Side-chain swaps in a nanobody against a Curtobacterium AbiEii toxin

The surface covered by the nanobody ran from a set of strands bearing phenylalanine and arginine side chains, across neighbouring helices, to an acidic loop. It belonged to the nucleotidyl transferase AbiEii, the toxin of a type IV toxin-antitoxin system from an unclassified Curtobacterium. Every structure and outcome described here was computed, and none was measured.

Target sequence: MQRRVASIALAATDDSGFALAGSGAIREHGFTARPTADVDLFTDRRDAGGFERALGDVIAQLASEGFVVAVARRFELFARLRVTLDGEVVEVDLGVDWRARQPVVLALGPVLDEYDAVSNKVAALFSRAEARDYLDVDAIRRSGRFSDAELLDGAAEHDDGFDRQLFAEALRQVRRIGSRRVREYGVTPAELAGVERRLTDWADEIEAAIGAEH

Starting nanobody: QVQLVESGGGSVQAGGSLRLSCAASGKISDDWIFGWFRQAPGKEREGVAALRLPFGYTYYADSVKGRFTVSLDNAKNTVYLQMNSLKPEDTALYYCAAREGYHPLFTAAYGWHYWGQGTQVTVSA

Predicted structure:
Amino acid sequence: MQRRVASIALAATDDSGFALAGSGAIREHGFTARPTADVDLFTDRRDAGGFERALGDVIAQLASEGFVVAVARRFELFARLRVTLDGEVVEVDLGVDWRARQPVVLALGPVLDEYDAVSNKVAALFSRAEARDYLDVDAIRRSGRFSDAELLDGAAEHDDGFDRQLFAEALRQVRRIGSRRVREYGVTPAELAGVERRLTDWADEIEAAIGAEH
Amino acid sequence: QVQLVESGGGSVQAGGSLRLSCAASGKISDDWIFGWFRQAPGKEREGVAALRLPFGYTYYADSVKGRFTVSLDNAKNTVYLQMNSLKPEDTALYYCAAREGYHPLFTAAYGWHYWGQGTQVTVSA
Repeated sequence: MQRRVASIALAATDDSGFALAGSGAIREHGFTARPTADVDLFTDRRDAGGFERALGDVIAQLASEGFVVAVARRFELFARLRVTLDGEVVEVDLGVDWRARQPVVLALGPVLDEYDAVSNKVAALFSRAEARDYLDVDAIRRSGRFSDAELLDGAAEHDDGFDRQLFAEALRQVRRIGSRRVREYGVTPAELAGVERRLTDWADEIEAAIGAEH
Repeated sequence: QVQLVESGGGSVQAGGSLRLSCAASGKISDDWIFGWFRQAPGKEREGVAALRLPFGYTYYADSVKGRFTVSLDNAKNTVYLQMNSLKPEDTALYYCAAREGYHPLFTAAYGWHYWGQGTQVTVSA
């Protein structure tokens, strides 16, 4: 259901510069396969009139496809929708965010370039440290598609407050994630222990690198 | 649904201190970000400081780093900006802002969900 809702919403916002972001973008680039019930659509255009029209088009198109759409949050240049069909719920966020590169067109439509999507995920781990952020960042690192230096540099470009020492501290918080918190993603206790080891080792490497800089 | 009300602005001589307050009415959760912005006459609004929950990370523009401190009193739902060693260049209308959830560019004036009315700070030479 999530990918169907994303496809409809992207088609409805075709001329407004929206691209799939967040966990959906990470999945569409092939870094992860875990389920998500979130659709994050972001544009770099700050035009409030254009945003309002795009929001209206998404709501109208989803409703025409048989979804029940409720506006859960509405601010200038941001909306959160709850989209329901047959008892399944998808949360759709529409918003404005900065991007370094142009979106790429994948199967669902415009998706953030992998550099932007990956950098945002690393920054999200830094700032909010949710269980899925650890899983996603670990998967991104294991893909070998980005070096550790590229991940740190990208996060710093995408978050004004990024700090390597604080990021290393945030990585160590992976130890506080219980296996219950990741069971819904199909992660076993042994897999979580692997994530914990790899991210803790990375935190050690970052701190060692900071200590060596003079 | 949430309203932000700034107070504590006023006039001081260079080298003086002021503390701005931003009282939030309504429900605040542990994933909010608070920001302080300022706008001098003829200039664009610029980010000054931010506080990001849940970890309480603080961020400062280079021009105020070491002189200003942002803090949150959860019991009072109030964000403060302590401004020390004030300079004439700090003269501006100061705004409190807040956002539900993550915002990566705390210095950007877009992407904030709530804004206060502003409070004037004037620093005499």

Numbering is sequential along each chain and follows no antibody scheme. At the start, the binder's CDR2 lay against target Phe126 to Ala129, while CDR3 stretched from target Phe75 and Phe78 to Asp159 and Asp160 in the acidic loop. Each step was made on the running best, initially the starting nanobody.

Step 1. Leu105Ser and Tyr114Arg were made together in CDR3, where the leucine had rested on target Trp98 and Asp160, and the tyrosine on target Phe75. The pair came out far behind in the prediction and was dropped. No reliable pose emerged. Losing hydrophobic contact at two sites was a plausible cause, though neither swap could be singled out.

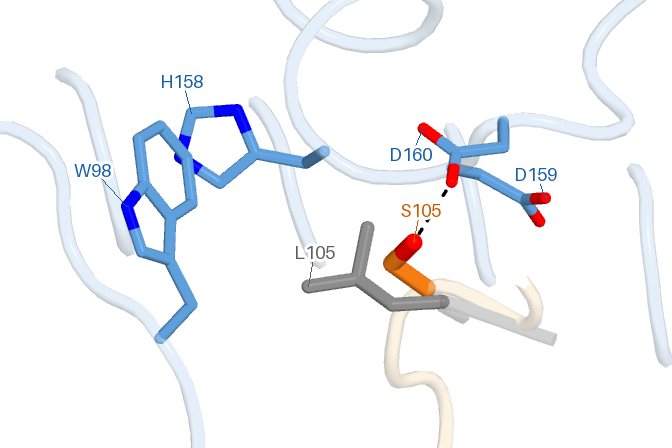
Leu105Ser near target Trp98 and Asp160, with the old side chain in gray, the new one in orange and target residues in blue. Throughout, dashed lines are the polar contacts of just the one model drawn; the description keeps to bonds found in a majority of the models.

Step 2. Tyr57Leu in CDR2 was paired with Phe106Ile in CDR3. Tyr57 had touched target Phe126 and Leu166 and hydrogen-bonded to the Phe126 backbone, while Phe106 had met target Asp160 through packing and a backbone hydrogen bond. This variant scored below the running best. Both new residues kept those contacts, apart from the bond to Phe126. Aliphatic side chains may have fitted less closely than rings at one or both sites.

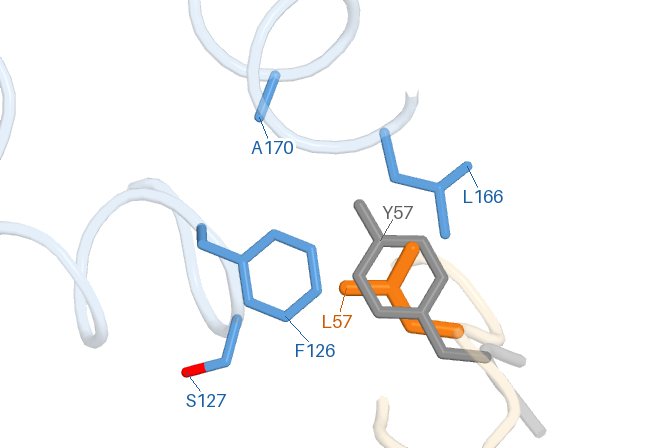
Tyr57Leu beside target Phe126, Ser127, Leu166 and Ala170.

Step 3. Phe55Val shortened a CDR2 side chain that had lain against target Ala129. The prediction put it far behind, and the binder could not be placed with confidence. Valine was probably too short to cover the surface that the ring had reached.

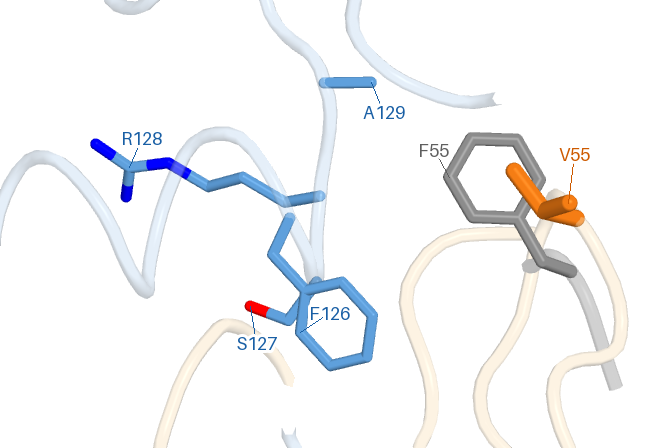
Phe55Val with target residues Phe126 to Ala129.

Step 4. Tyr57Phe removed the hydroxyl that had bonded to the target's Phe126 backbone. Alongside it, Pro104Gly replaced a CDR3 proline that had touched target Asp159 and shared a backbone hydrogen bond with Asp160. The pair came out ahead in the prediction, and both swaps entered the running best. Phe57 still sat on target Phe126 and Leu166, whereas Gly104 only grazed the acidic loop. Binder Arg52 gained contact with target Phe126 and a hydrogen bond to Ser127, while binder Tyr102 lost its packing and its bond to Asp159. Glycine may have let CDR3 settle differently, but the credit could not be divided.

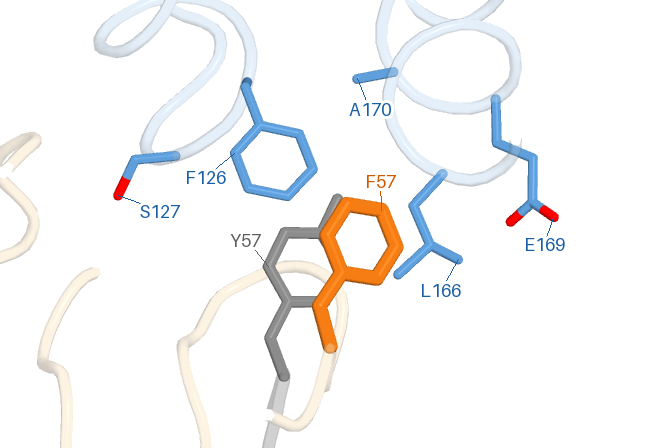
Tyr57Phe among target Phe126, Leu166, Glu169 and Ala170.

Step 5. Gly101Asp added a charged side chain at a CDR3 position that had only brushed target Ser127. It scored below the running best. The aspartate hardly reached target Arg80, and despite new contacts elsewhere, hydrogen bonds were lost from binder Arg52 and Tyr102 to target Ser127 and from binder His103 to target Asp97. The swap seemed to shift the loop without earning a salt bridge.

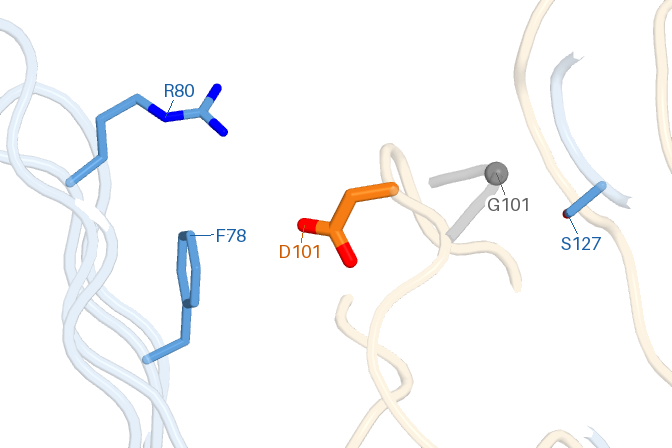
Gly101Asp near target Phe78, Arg80 and Ser127.

Step 6. Tyr102Gln and Leu105Ser were combined in CDR3. The backbone of Tyr102 had bonded to target Ser127, and Leu105 had leaned on target Trp98 and Asp160. In the prediction, the combination came out behind. Gln102 kept the backbone bond and touched target Ser127 and Arg128, while Ser105 hydrogen-bonded to Asp160 but left Trp98. The new contacts perhaps did not repay the loss of one or both larger side chains.

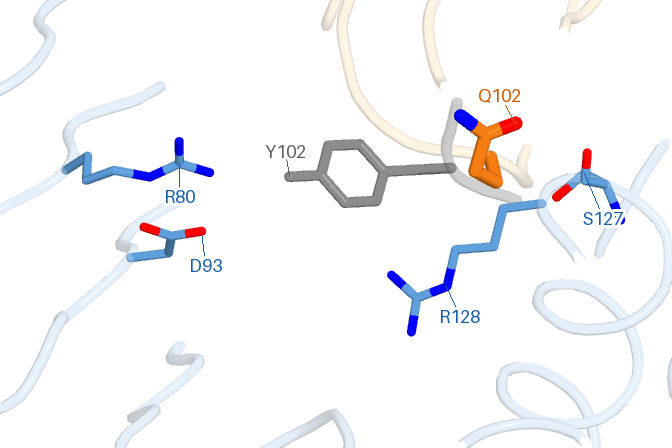
Tyr102Gln with target Arg80, Asp93, Ser127 and Arg128.

Step 7. Tyr59Arg in CDR2 and Gly104Asp in CDR3 both faced the target's acidic loop, where Tyr59 had covered Asp160 and Gly161, and Gly104 had skimmed His158 to Asp160. The variant scored far below the running best and gave no dependable pose. Asp104 may have been repelled by the target's aspartates, although losing the Tyr59 ring could also have mattered.

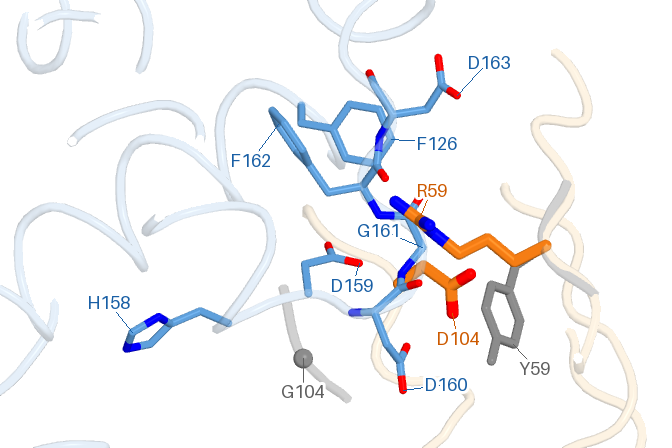
Tyr59Arg and Gly104Asp, laid onto the earlier design's pose, with target Phe126 and His158 to Asp163.

Step 8. Thr107Tyr enlarged a CDR3 residue that had hydrogen-bonded to target Asp160 through both backbone and side chain. It came out behind in the prediction. Tyrosine kept the backbone bond and lay against Asp160, but the side-chain bond was gone. Threonine's short reach probably placed its hydroxyl better for the carboxylate.

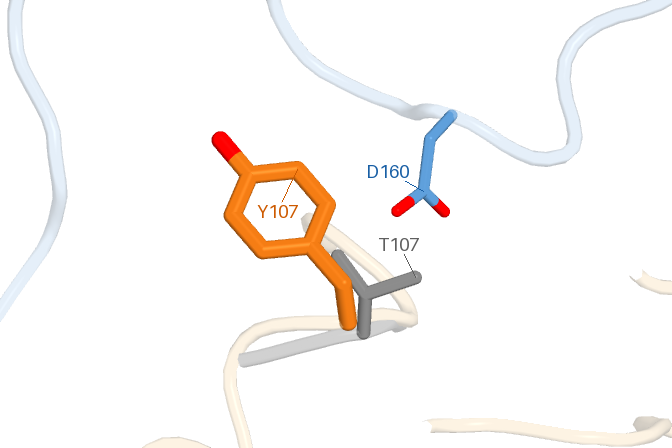
Thr107Tyr next to target Asp160.

Step 9. Tyr114Asn replaced the CDR3 ring that had rested on target Phe75. The resulting design scored below the running best. Asparagine scarcely reached Phe75, and binder Arg52 lost its bond to target Ser127. A ring appeared to suit this hydrophobic partner better than a polar group, which was also consistent with step 1.

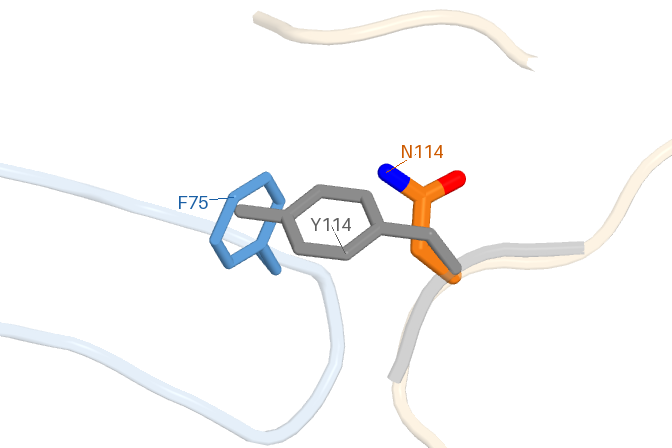
Tyr114Asn and target Phe75, with the old binder laid onto the new pose.

Step 10. His113Arg changed the neighbouring CDR3 residue, which had also touched target Phe75. The prediction placed it behind. Arginine reached both Phe75 and Phe78, while the bond from binder Arg52 to target Ser127 disappeared. The contacts gave no clear explanation, though a positive charge near target Arg73 and Arg80 may have been unfavorable.

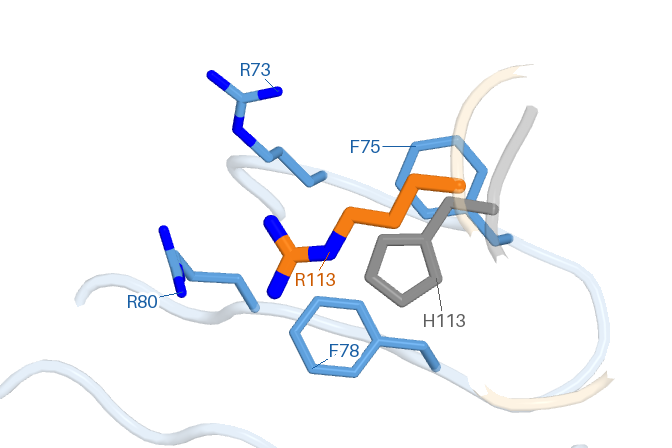
His113Arg among target Arg73, Phe75, Phe78 and Arg80.

Step 11. Arg52Pro exchanged a CDR2 residue that had touched target Phe126, hydrogen-bonded to Ser127 and formed a salt bridge with Asp159. It scored far below the running best, with no trustworthy placement of the binder. Proline could supply neither polar interaction and may also have distorted the CDR2 backbone.

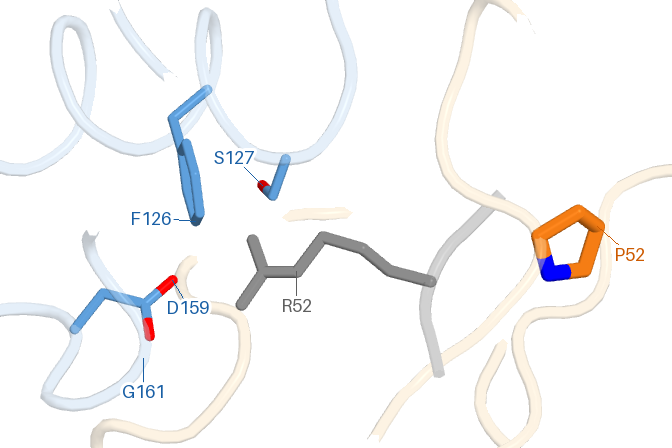
Arg52Pro with target Phe126, Ser127, Asp159 and Gly161.

Step 12. Tyr110Arg altered a CDR3 residue that had lain against target Arg46 and Val96 and bonded to the backbone of Trp98. This swap came out far behind in the prediction, and its pose was uncertain. Likely reasons were the missing ring and a positive charge brought close to target Arg46.

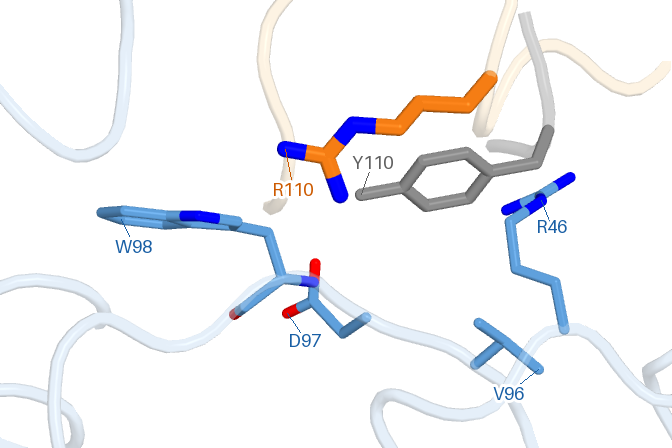
Tyr110Arg near target Arg46, Val96, Asp97 and Trp98.

Step 13. Phe57Leu returned to the CDR2 position that sat on target Phe126 and Leu166. It scored far below the running best. Leucine still touched both residues, so its own contacts did not explain the size of the drop. Nearby, however, binder Arg52 lost its bond to target Ser127 and binder Phe55 left target Ala170, suggesting that the ring had helped to seat CDR2.

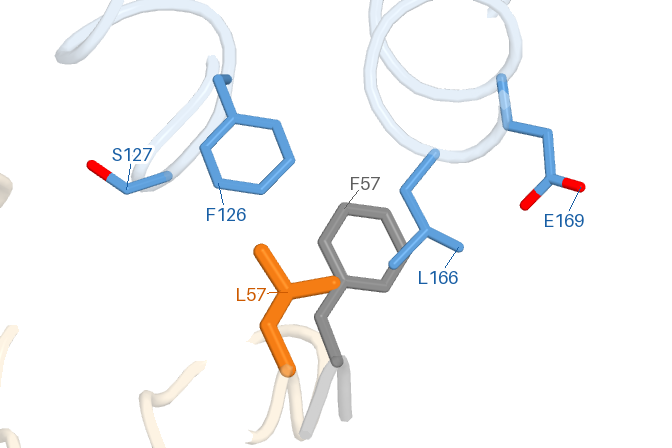
Phe57Leu beside target Phe126, Ser127, Leu166 and Glu169.

Step 14. Phe57Ile put a beta-branched side chain in place of the same ring on target Phe126 and Leu166. In the prediction it fell far behind, and no convincing pose was found. Together with steps 2 and 13, this suggested that the site preferred a flat aromatic ring and that hydrophobicity alone was insufficient.

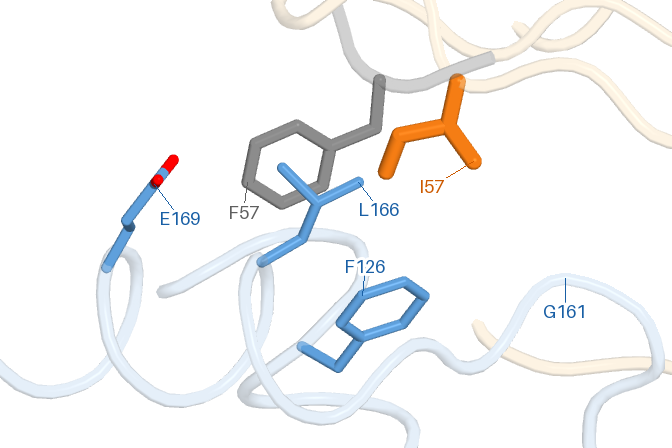
Phe57Ile with target Phe126, Gly161, Leu166 and Glu169.

Step 15. Pro54Ile replaced a CDR2 proline that had rested on target Arg128. It came out far ahead in the prediction and became the running best. Isoleucine touched the same arginine, and the changes in contact appeared in CDR3. Binder His103 gained packing against target Asp97, binder Gly104 a backbone hydrogen bond to Asp159, and binder Tyr110 contact with Phe42. Meanwhile, binder Leu105 left target Trp98 and Asp160, and binder Phe106 left Gly161. The local contact did not explain the gain, but removing proline's backbone constraint may have let the whole nanobody settle better.

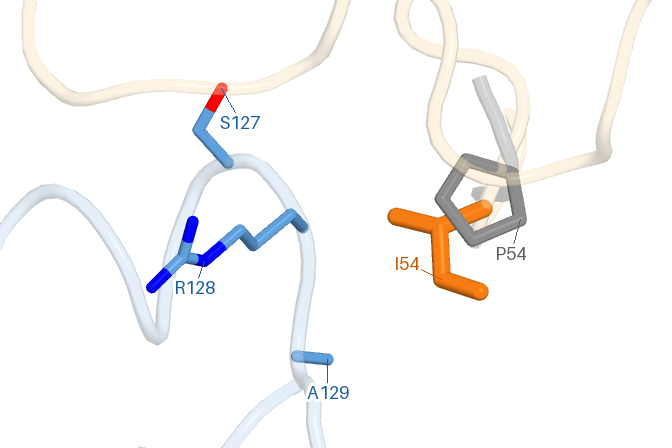
Pro54Ile beside target Ser127, Arg128 and Ala129.

The best design overall carried Pro54Ile, Tyr57Phe and Pro104Gly. It scored far above the starting nanobody, and its interface was predicted with confidence.

Final nanobody: QVQLVESGGGSVQAGGSLRLSCAASGKISDDWIFGWFRQAPGKEREGVAALRLIFGFTYYADSVKGRFTVSLDNAKNTVYLQMNSLKPEDTALYYCAAREGYHGLFTAAYGWHYWGQGTQVTVSA

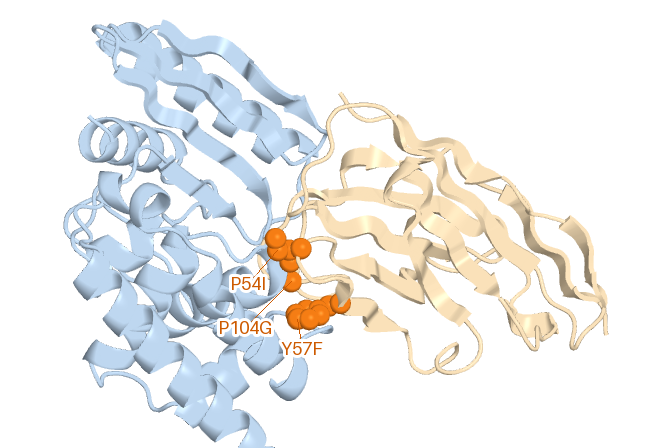
The whole final complex, with the target in pale blue, the binder in pale orange and the side chains that differ from the start as orange spheres.

In CDR2, the predictions favored hydrophobic side chains against the target's helices and the adjoining loop: Ile54 on target Arg128, an aromatic ring at 55 on Ala129, Ala170 and Gln173, and another at 57 on Phe126 and Leu166. At the acidic loop, they favored binder Arg52 paired with target Asp159, along with hydrogen bonds from the CDR3 backbone at 104 and 106. Gly104 and Tyr59 were supported only by paired swaps. Threonine was preferred to tyrosine at 107, although it was not among the final design's main contacts.

Over the target's strands, the predictions favored rings at binder positions 110, 113 and 114, facing target Phe42, Phe75 and Phe78. The final model also paired binder Glu100 with target Arg73 and Arg80, binder Tyr102 with Arg80 and Asp93, and binder His103 with Asp97 and Asn120, though none of these was swapped alone. The predictions argued against aliphatic replacements for the rings at 55 and 57, proline at 52, aspartate at 101, and arginine or a small polar residue in place of the CDR3 rings.